# Substitutions in a nanobody designed against a DUF5678 protein

The target was a DUF5678 domain-containing protein from Thermoplasmatales archaeon I-plasma.

Target sequence: MTMQIPLEVLEDFTEYAKNAEYANSIYQELKGHVGYFVAIAEGRILGYSSDKEELTEKFGNIKGVYIDLITPENLIWIL

Starting nanobody, numbered sequentially: QVQLQESGGGLVQPGGSLRLSCAASGSDFVTLMMGWYRQTPGNQRELVATIFSDGDINYADSLKGRFTISRENAENTVYLQMNSLKPEDTAIYYCKYMVLSYSYRYDQYWGQGTQVTVSS

In silico complex, binder last:
Amino acid sequence: MTMQIPLEVLEDFTEYAKNAEYANSIYQELKGHVGYFVAIAEGRILGYSSDKEELTEKFGNIKGVYIDLITPENLIWIL
Amino acid sequence: QVQLQESGGGLVQPGGSLRLSCAASGSDFVTLMMGWYRQTPGNQRELVATIFSDGDINYADSLKGRFTISRENAENTVYLQMNSLKPEDTAIYYCKYMVLSYSYRYDQYWGQGTQVTVSS
């Protein structure tokens, strides 16, 4: 594979992937907030909101922050 | 796109061992995470182990010490060594890859699953 991805971009997406998997690993805790968005970074829940833009405004500058919708089945990852 | 091929499942006696493998094929992606999940009837898939592109590894607490995740130097193959198997480890095991495409699009992929059965 000869793909070139800048190191900073790779590191950002790797951190995002870690936070996404952390969210999945604690889904049993998160499912009490189905219908809400969650923000997660650094292995912890930063907050919930029914408005994704509120979380993005508050936490969107945190490197690799994971913000997603909590659904009855799981999280909606990568959309 | 990425295609996953799982192997290594089967029937084993309690206390036995199995090694699962999962190879990814395709082009124009970088792997961010490789992992293993398992599922029993009526339940959601649960985390078993993950390994990230920077080398960080995570295990489900209940499985720590019995299962070991590893990858080959090629980084397109992930393994799960399962030791001291118990009947409660009986499940369909799925590999999962999270990837970053050449155009900075990220996706997840699931294998088709391999049955592990530990007979009591």

All structures and binding effects described here were computed and would need experiments to confirm them.

## 1. F52V

Binder Phe52, in CDR2, packed against target Ala17, Lys18 and Glu21. F52V was predicted to be unfavorable for binding. The mutant could not be placed reliably, but valine was probably too short to cover this stretch of helix.

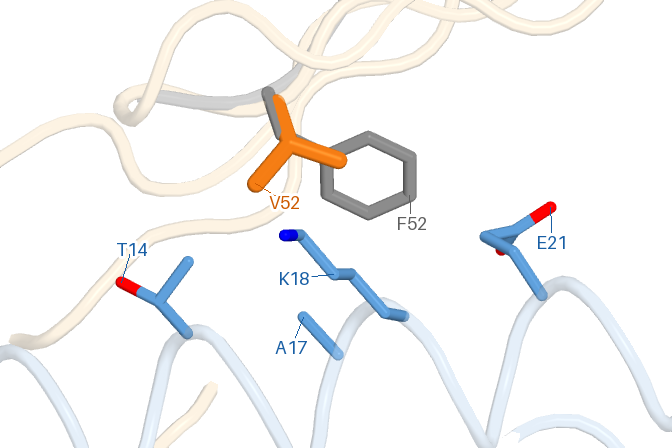
F52V overlaid on the earlier pose near target Ala17, Lys18 and Glu21, with the old side chain gray, the new one orange and target residues blue. These views use one predicted model apiece and draw its polar contacts as dashes; a bond that most other predictions lack is treated as absent in the text.

## 2. D54N

Binder Asp54, in CDR2, formed a salt bridge with target Lys18. With D54N, predicted binding declined. No dependable pose emerged. Asparagine is similar in size but neutral, suggesting that the negative charge mattered.

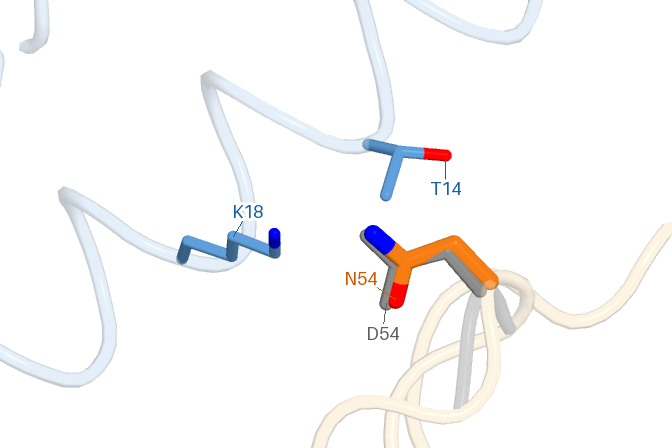
D54N with target Thr14 and Lys18.

## 3. F52E

This substitution replaced the binder ring lying on target Ala17, Lys18 and Glu21 with an acid. The prediction was much worse binding. The pose was uncertain, but glutamate probably sacrificed nonpolar packing and may have repelled target Glu21.

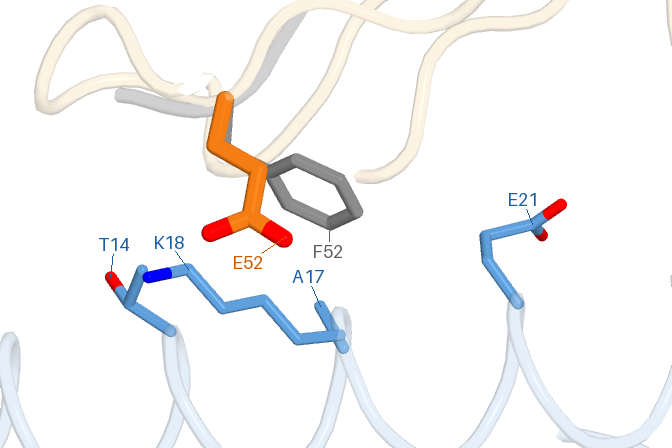
F52E overlaid on the earlier pose near target Ala17, Lys18 and Glu21.

## 4. Y104F+Y106W

In CDR3, binder Tyr104 touched target Ile5, Pro6 and Val9. Binder Tyr106 contacted target Phe13, Tyr16 and Trp77, with a hydrogen bond to Tyr16. The pair was computed to be unfavorable for binding. Its placement was unresolved, and the effects of the lost hydroxyls and the bulkier tryptophan could not be separated.

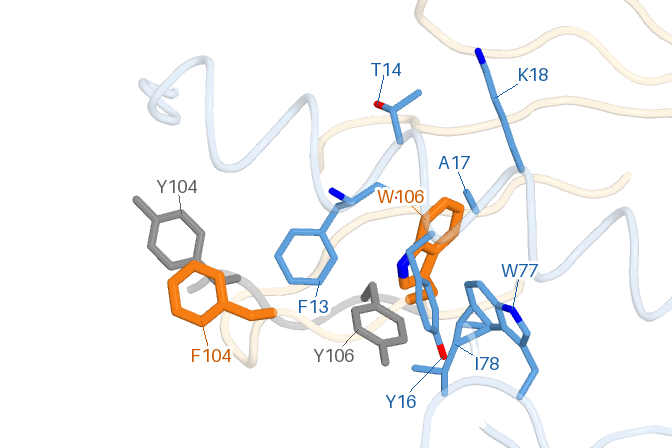
Y104F+Y106W overlaid on the earlier pose near target Phe13, Tyr16 and Trp77.

## 5. F29L

Binder Phe29, in CDR1, had no consistent target contact. F29L shifted predicted binding downward. No reliable pose was found, and contacts did not explain the loss, although the ring may have supported its own loop.

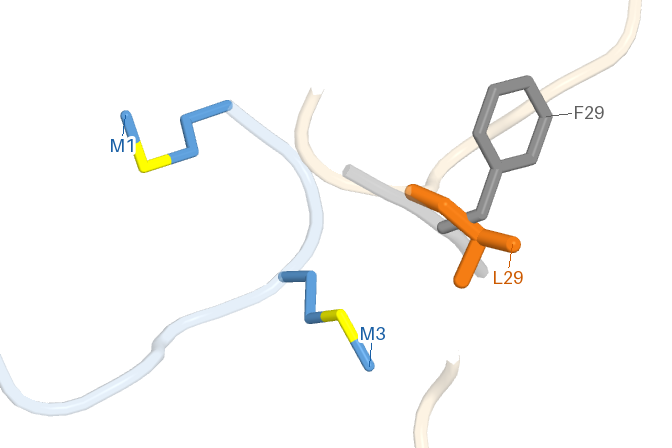
F29L with target Met1 and Met3.

## 6. L32E+Q108Y

Binder Leu32 (CDR1) rested on target Phe13, and binder Gln108 (CDR3) on target Ile78. Far weaker binding was predicted for this mutant. Its pose was indeterminate. Burying a charge against Phe13 could have been costly, but neither substitution was tested alone.

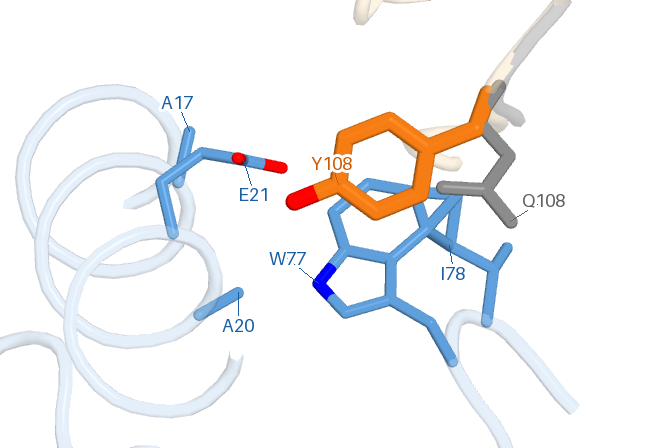
Q108Y overlaid on the earlier pose near target Trp77 and Ile78.

## 7. D107Y

Binder Asp107, in CDR3, only grazed target Trp77. D107Y was predicted to favor binding and became the best design so far. The tyrosine made no persistent target contact, while binder Tyr102 gained one with target Gln4. The benefit may have arisen indirectly, through the loop's shape or the removal of a charge.

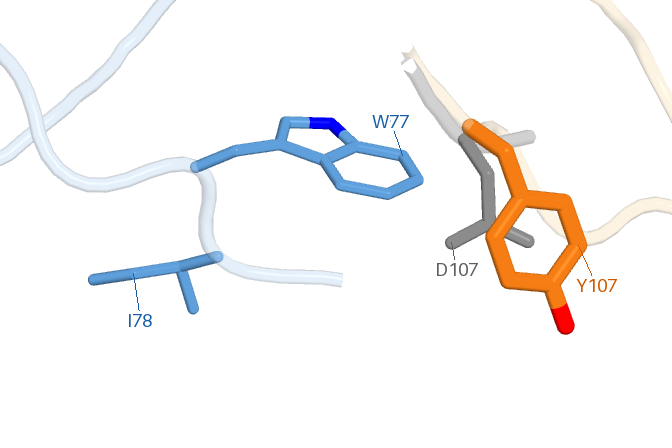
D107Y with target Trp77 and Ile78.

## 8. F52D

Aspartate replaced binder Phe52, which covered target Ala17, Lys18 and Glu21. Predicted binding fell steeply. No pose was trustworthy, but the result matched that of glutamate, suggesting that an acid could not replace the ring despite the nearby lysine.

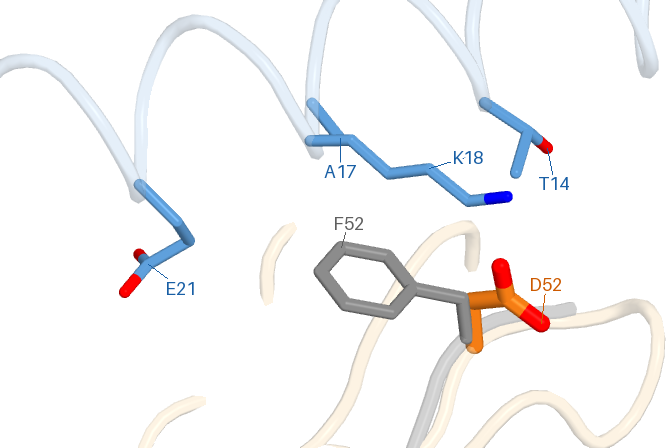
F52D overlaid on the earlier pose near target Ala17, Lys18 and Glu21.

## 9. T31V+S53L

Binder Thr31 (CDR1) lacked a stable target contact, and binder Ser53 (CDR2) hydrogen-bonded to target Thr14. The prediction was better binding, and both substitutions were carried forward. Val31 still did not engage the target, but Leu53 and binder Val30 now packed against target Leu10. This nonpolar cluster may have outweighed the lost hydrogen bond, though neither substitution could be credited alone.

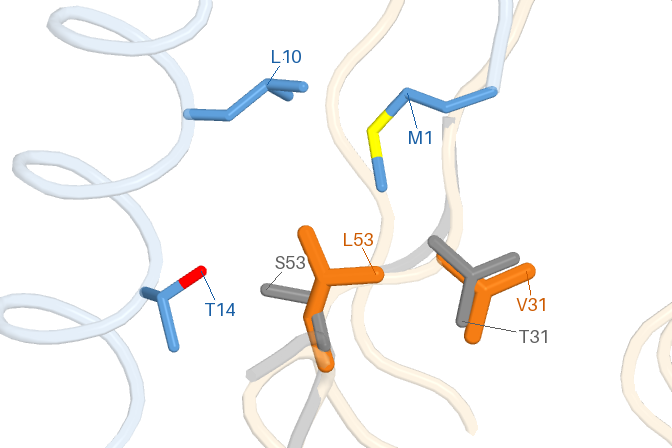
T31V+S53L with target Met1, Leu10 and Thr14.

## 10. M98S

Binder Met98, in CDR3, lay against target Ala17 and Glu21. M98S was computed to be favorable for binding and joined the best design so far. Serine only brushed Glu21, while binder Tyr106 gained contact with Ala17. The smaller side chain plausibly made room for that ring to settle against the helix.

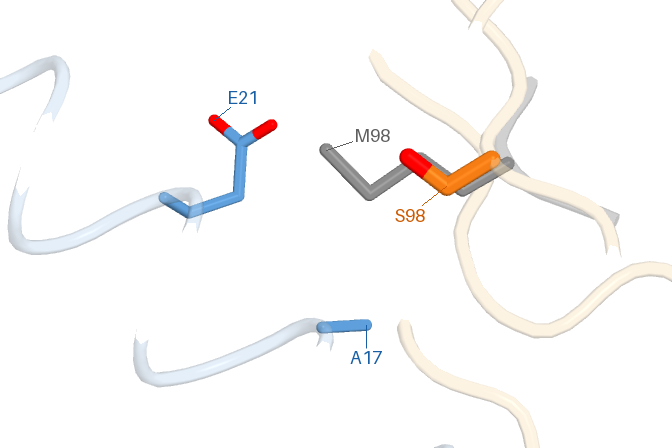
M98S with target Ala17 and Glu21.

## 11. L100I

Binder Leu100, in CDR3, contacted target Ile5 and Phe13. Predicted binding hardly moved with L100I, so leucine was retained. Isoleucine kept both contacts, suggesting that this greasy patch tolerated different branching.

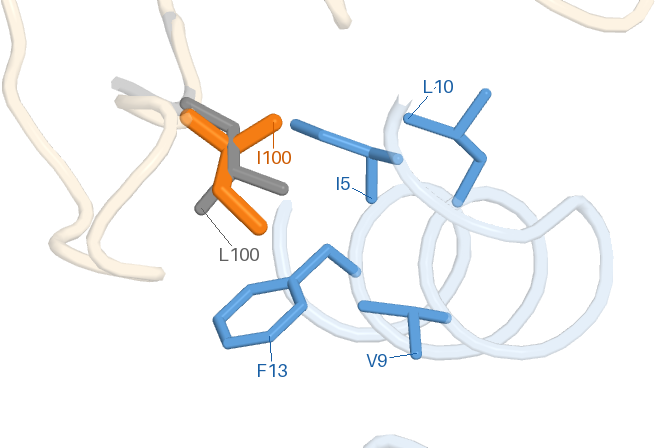
L100I with target Ile5 and Phe13.

## 12. M33Y

Binder Met33, in CDR1, leaned on target Glu21. Worse binding was predicted for M33Y. Tyrosine kept that contact and added a hydrogen bond to Glu21, but neighboring binder Leu32 lost target Ala17. The rigid ring may have disturbed more packing than its new bond repaid.

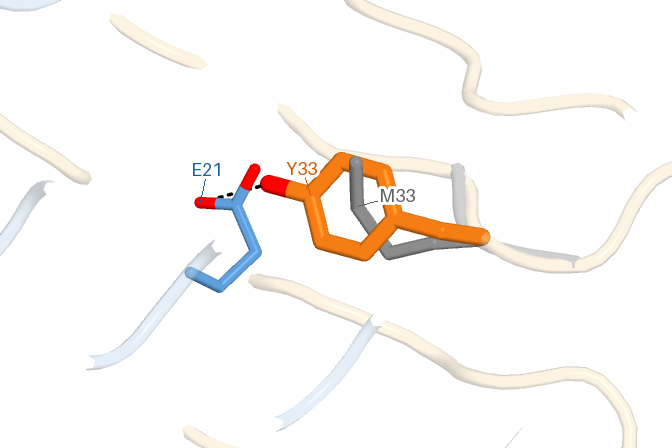
M33Y with target Glu21.

## 13. Y106F

Binder Tyr106 now packed against target Tyr16 and Ala17. Y106F was predicted to be roughly neutral for binding and was not adopted. Phenylalanine preserved both contacts, implying that the hydroxyl contributed little at this stage.

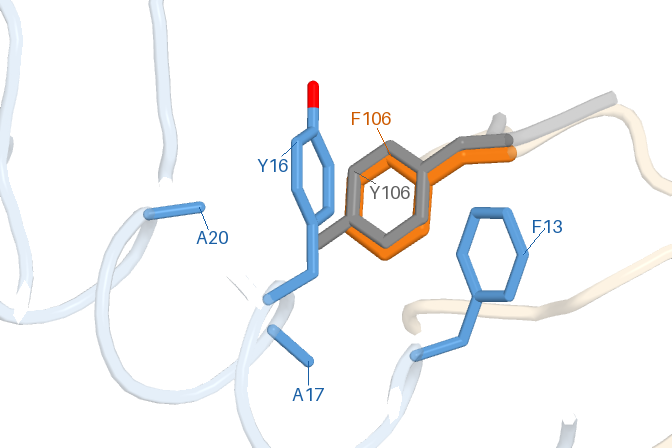
Y106F with target Tyr16 and Ala17.

## 14. Y102R+Y106D

In CDR3, binder Tyr102 touched target Thr2 and Ile5, and binder Tyr106 touched target Tyr16 and Ala17. Together the substitutions sent predicted binding sharply downward. Arg102 contacted target Met3 instead, and Asp106 made no lasting contact. Binder Val30 exchanged target Ile5 for Met3, and binder Leu32 lost Ala17. Charged side chains probably suited these largely nonpolar surfaces poorly, though the individual costs were unknown.

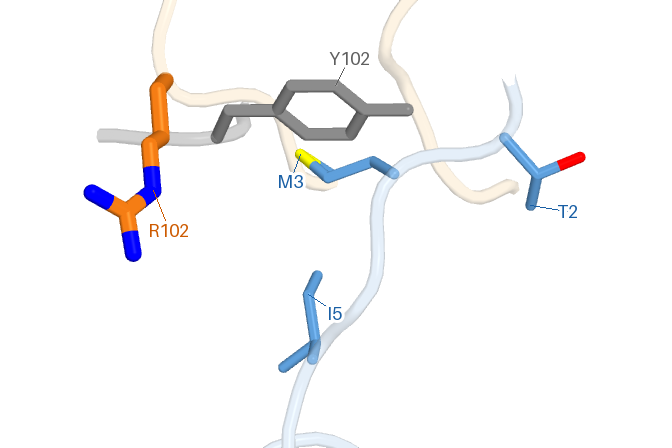
Y102R with target Thr2, Met3 and Ile5.

## 15. L100V

Valine shortened binder Leu100, which sat on target Ile5 and Phe13. Essentially no change in binding was predicted, and leucine again stayed. Val100 held both contacts, and binder Tyr104 also reached Phe13, perhaps compensating for the smaller side chain.

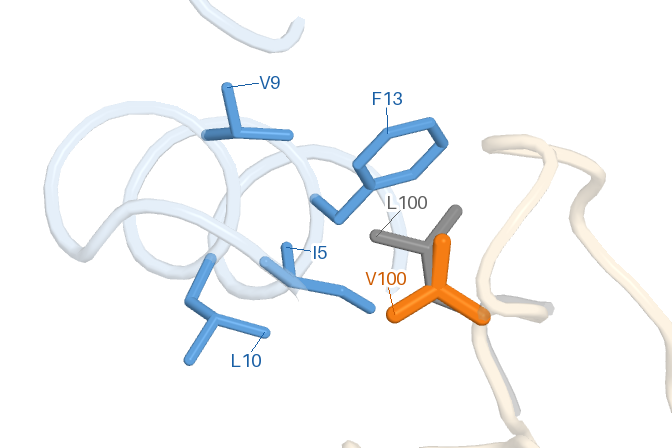
L100V with target Ile5 and Phe13.

## 16. F52Y+Y102F

Binder Phe52 covered target Ala17, Lys18 and Glu21, while binder Tyr102 met target Thr2 and Ile5. The combination was computed to be about neutral for binding and was not kept. Tyr52 traded Glu21 for target Thr14, and Phe102 retained only Ile5. Keeping both rings probably preserved the main packing, although opposing effects could have canceled.

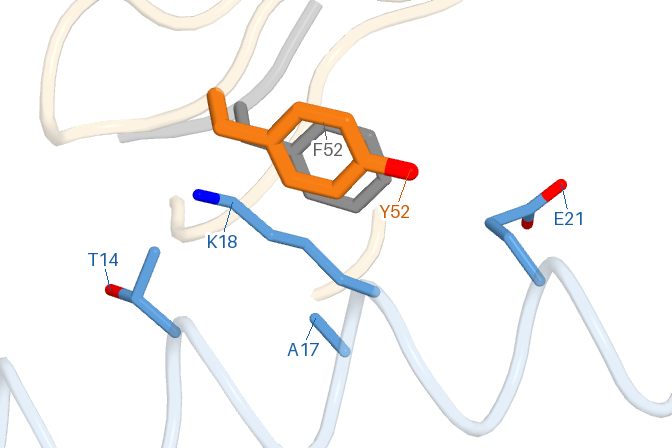
F52Y with target Thr14, Ala17, Lys18 and Glu21.

## Final design and the target's preferences

The best design overall was mutant 10, carrying T31V+S53L+M98S+D107Y. It was predicted to bind far better than the starting nanobody, with moderate confidence in its modelled interface.

Final sequence: QVQLQESGGGLVQPGGSLRLSCAASGSDFVVLMMGWYRQTPGNQRELVATIFLDGDINYADSLKGRFTISRENAENTVYLQMNSLKPEDTAIYYCKYSVLSYSYRYYQYWGQGTQVTVSS

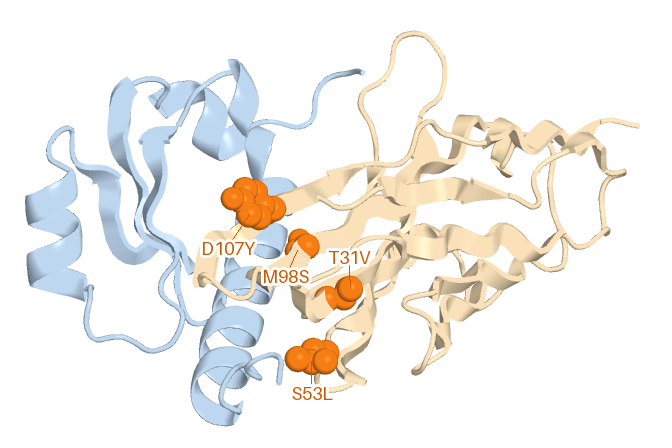
The final complex, with the target pale blue, the binder pale orange and side chains that differ from the start as orange spheres.

The predictions favored nonpolar coverage of target Ile5, Val9, Leu10 and Phe13. Binder Val30, Leu32, Leu53, Leu100, Tyr102 and Tyr104 supplied it, and position 100 accepted leucine, isoleucine or valine. Around target Ala17, they favored aromatic rings at binder positions 52 and 106, with a small residue at 98. Away from steady target contact, phenylalanine was preferred to leucine at binder position 29, and tyrosine to aspartate at 107.

Charges were favored where they had partners. Binder Asp54 and Asp56 paired with target Lys18, while binder Lys96 formed a salt bridge and framework Tyr37 a hydrogen bond with target Glu21. Of these four, only Asp54 was varied.

The predictions argued against valine or an acid at binder position 52, neutralizing Asp54, and tyrosine at 33. Both double mutants that put charges in place of packing residues, at 32 or at 102 and 106, also fared very poorly. Overall, the models favored continuous nonpolar packing with complementary charges beside it, and an added hydrogen bond did not guarantee a gain.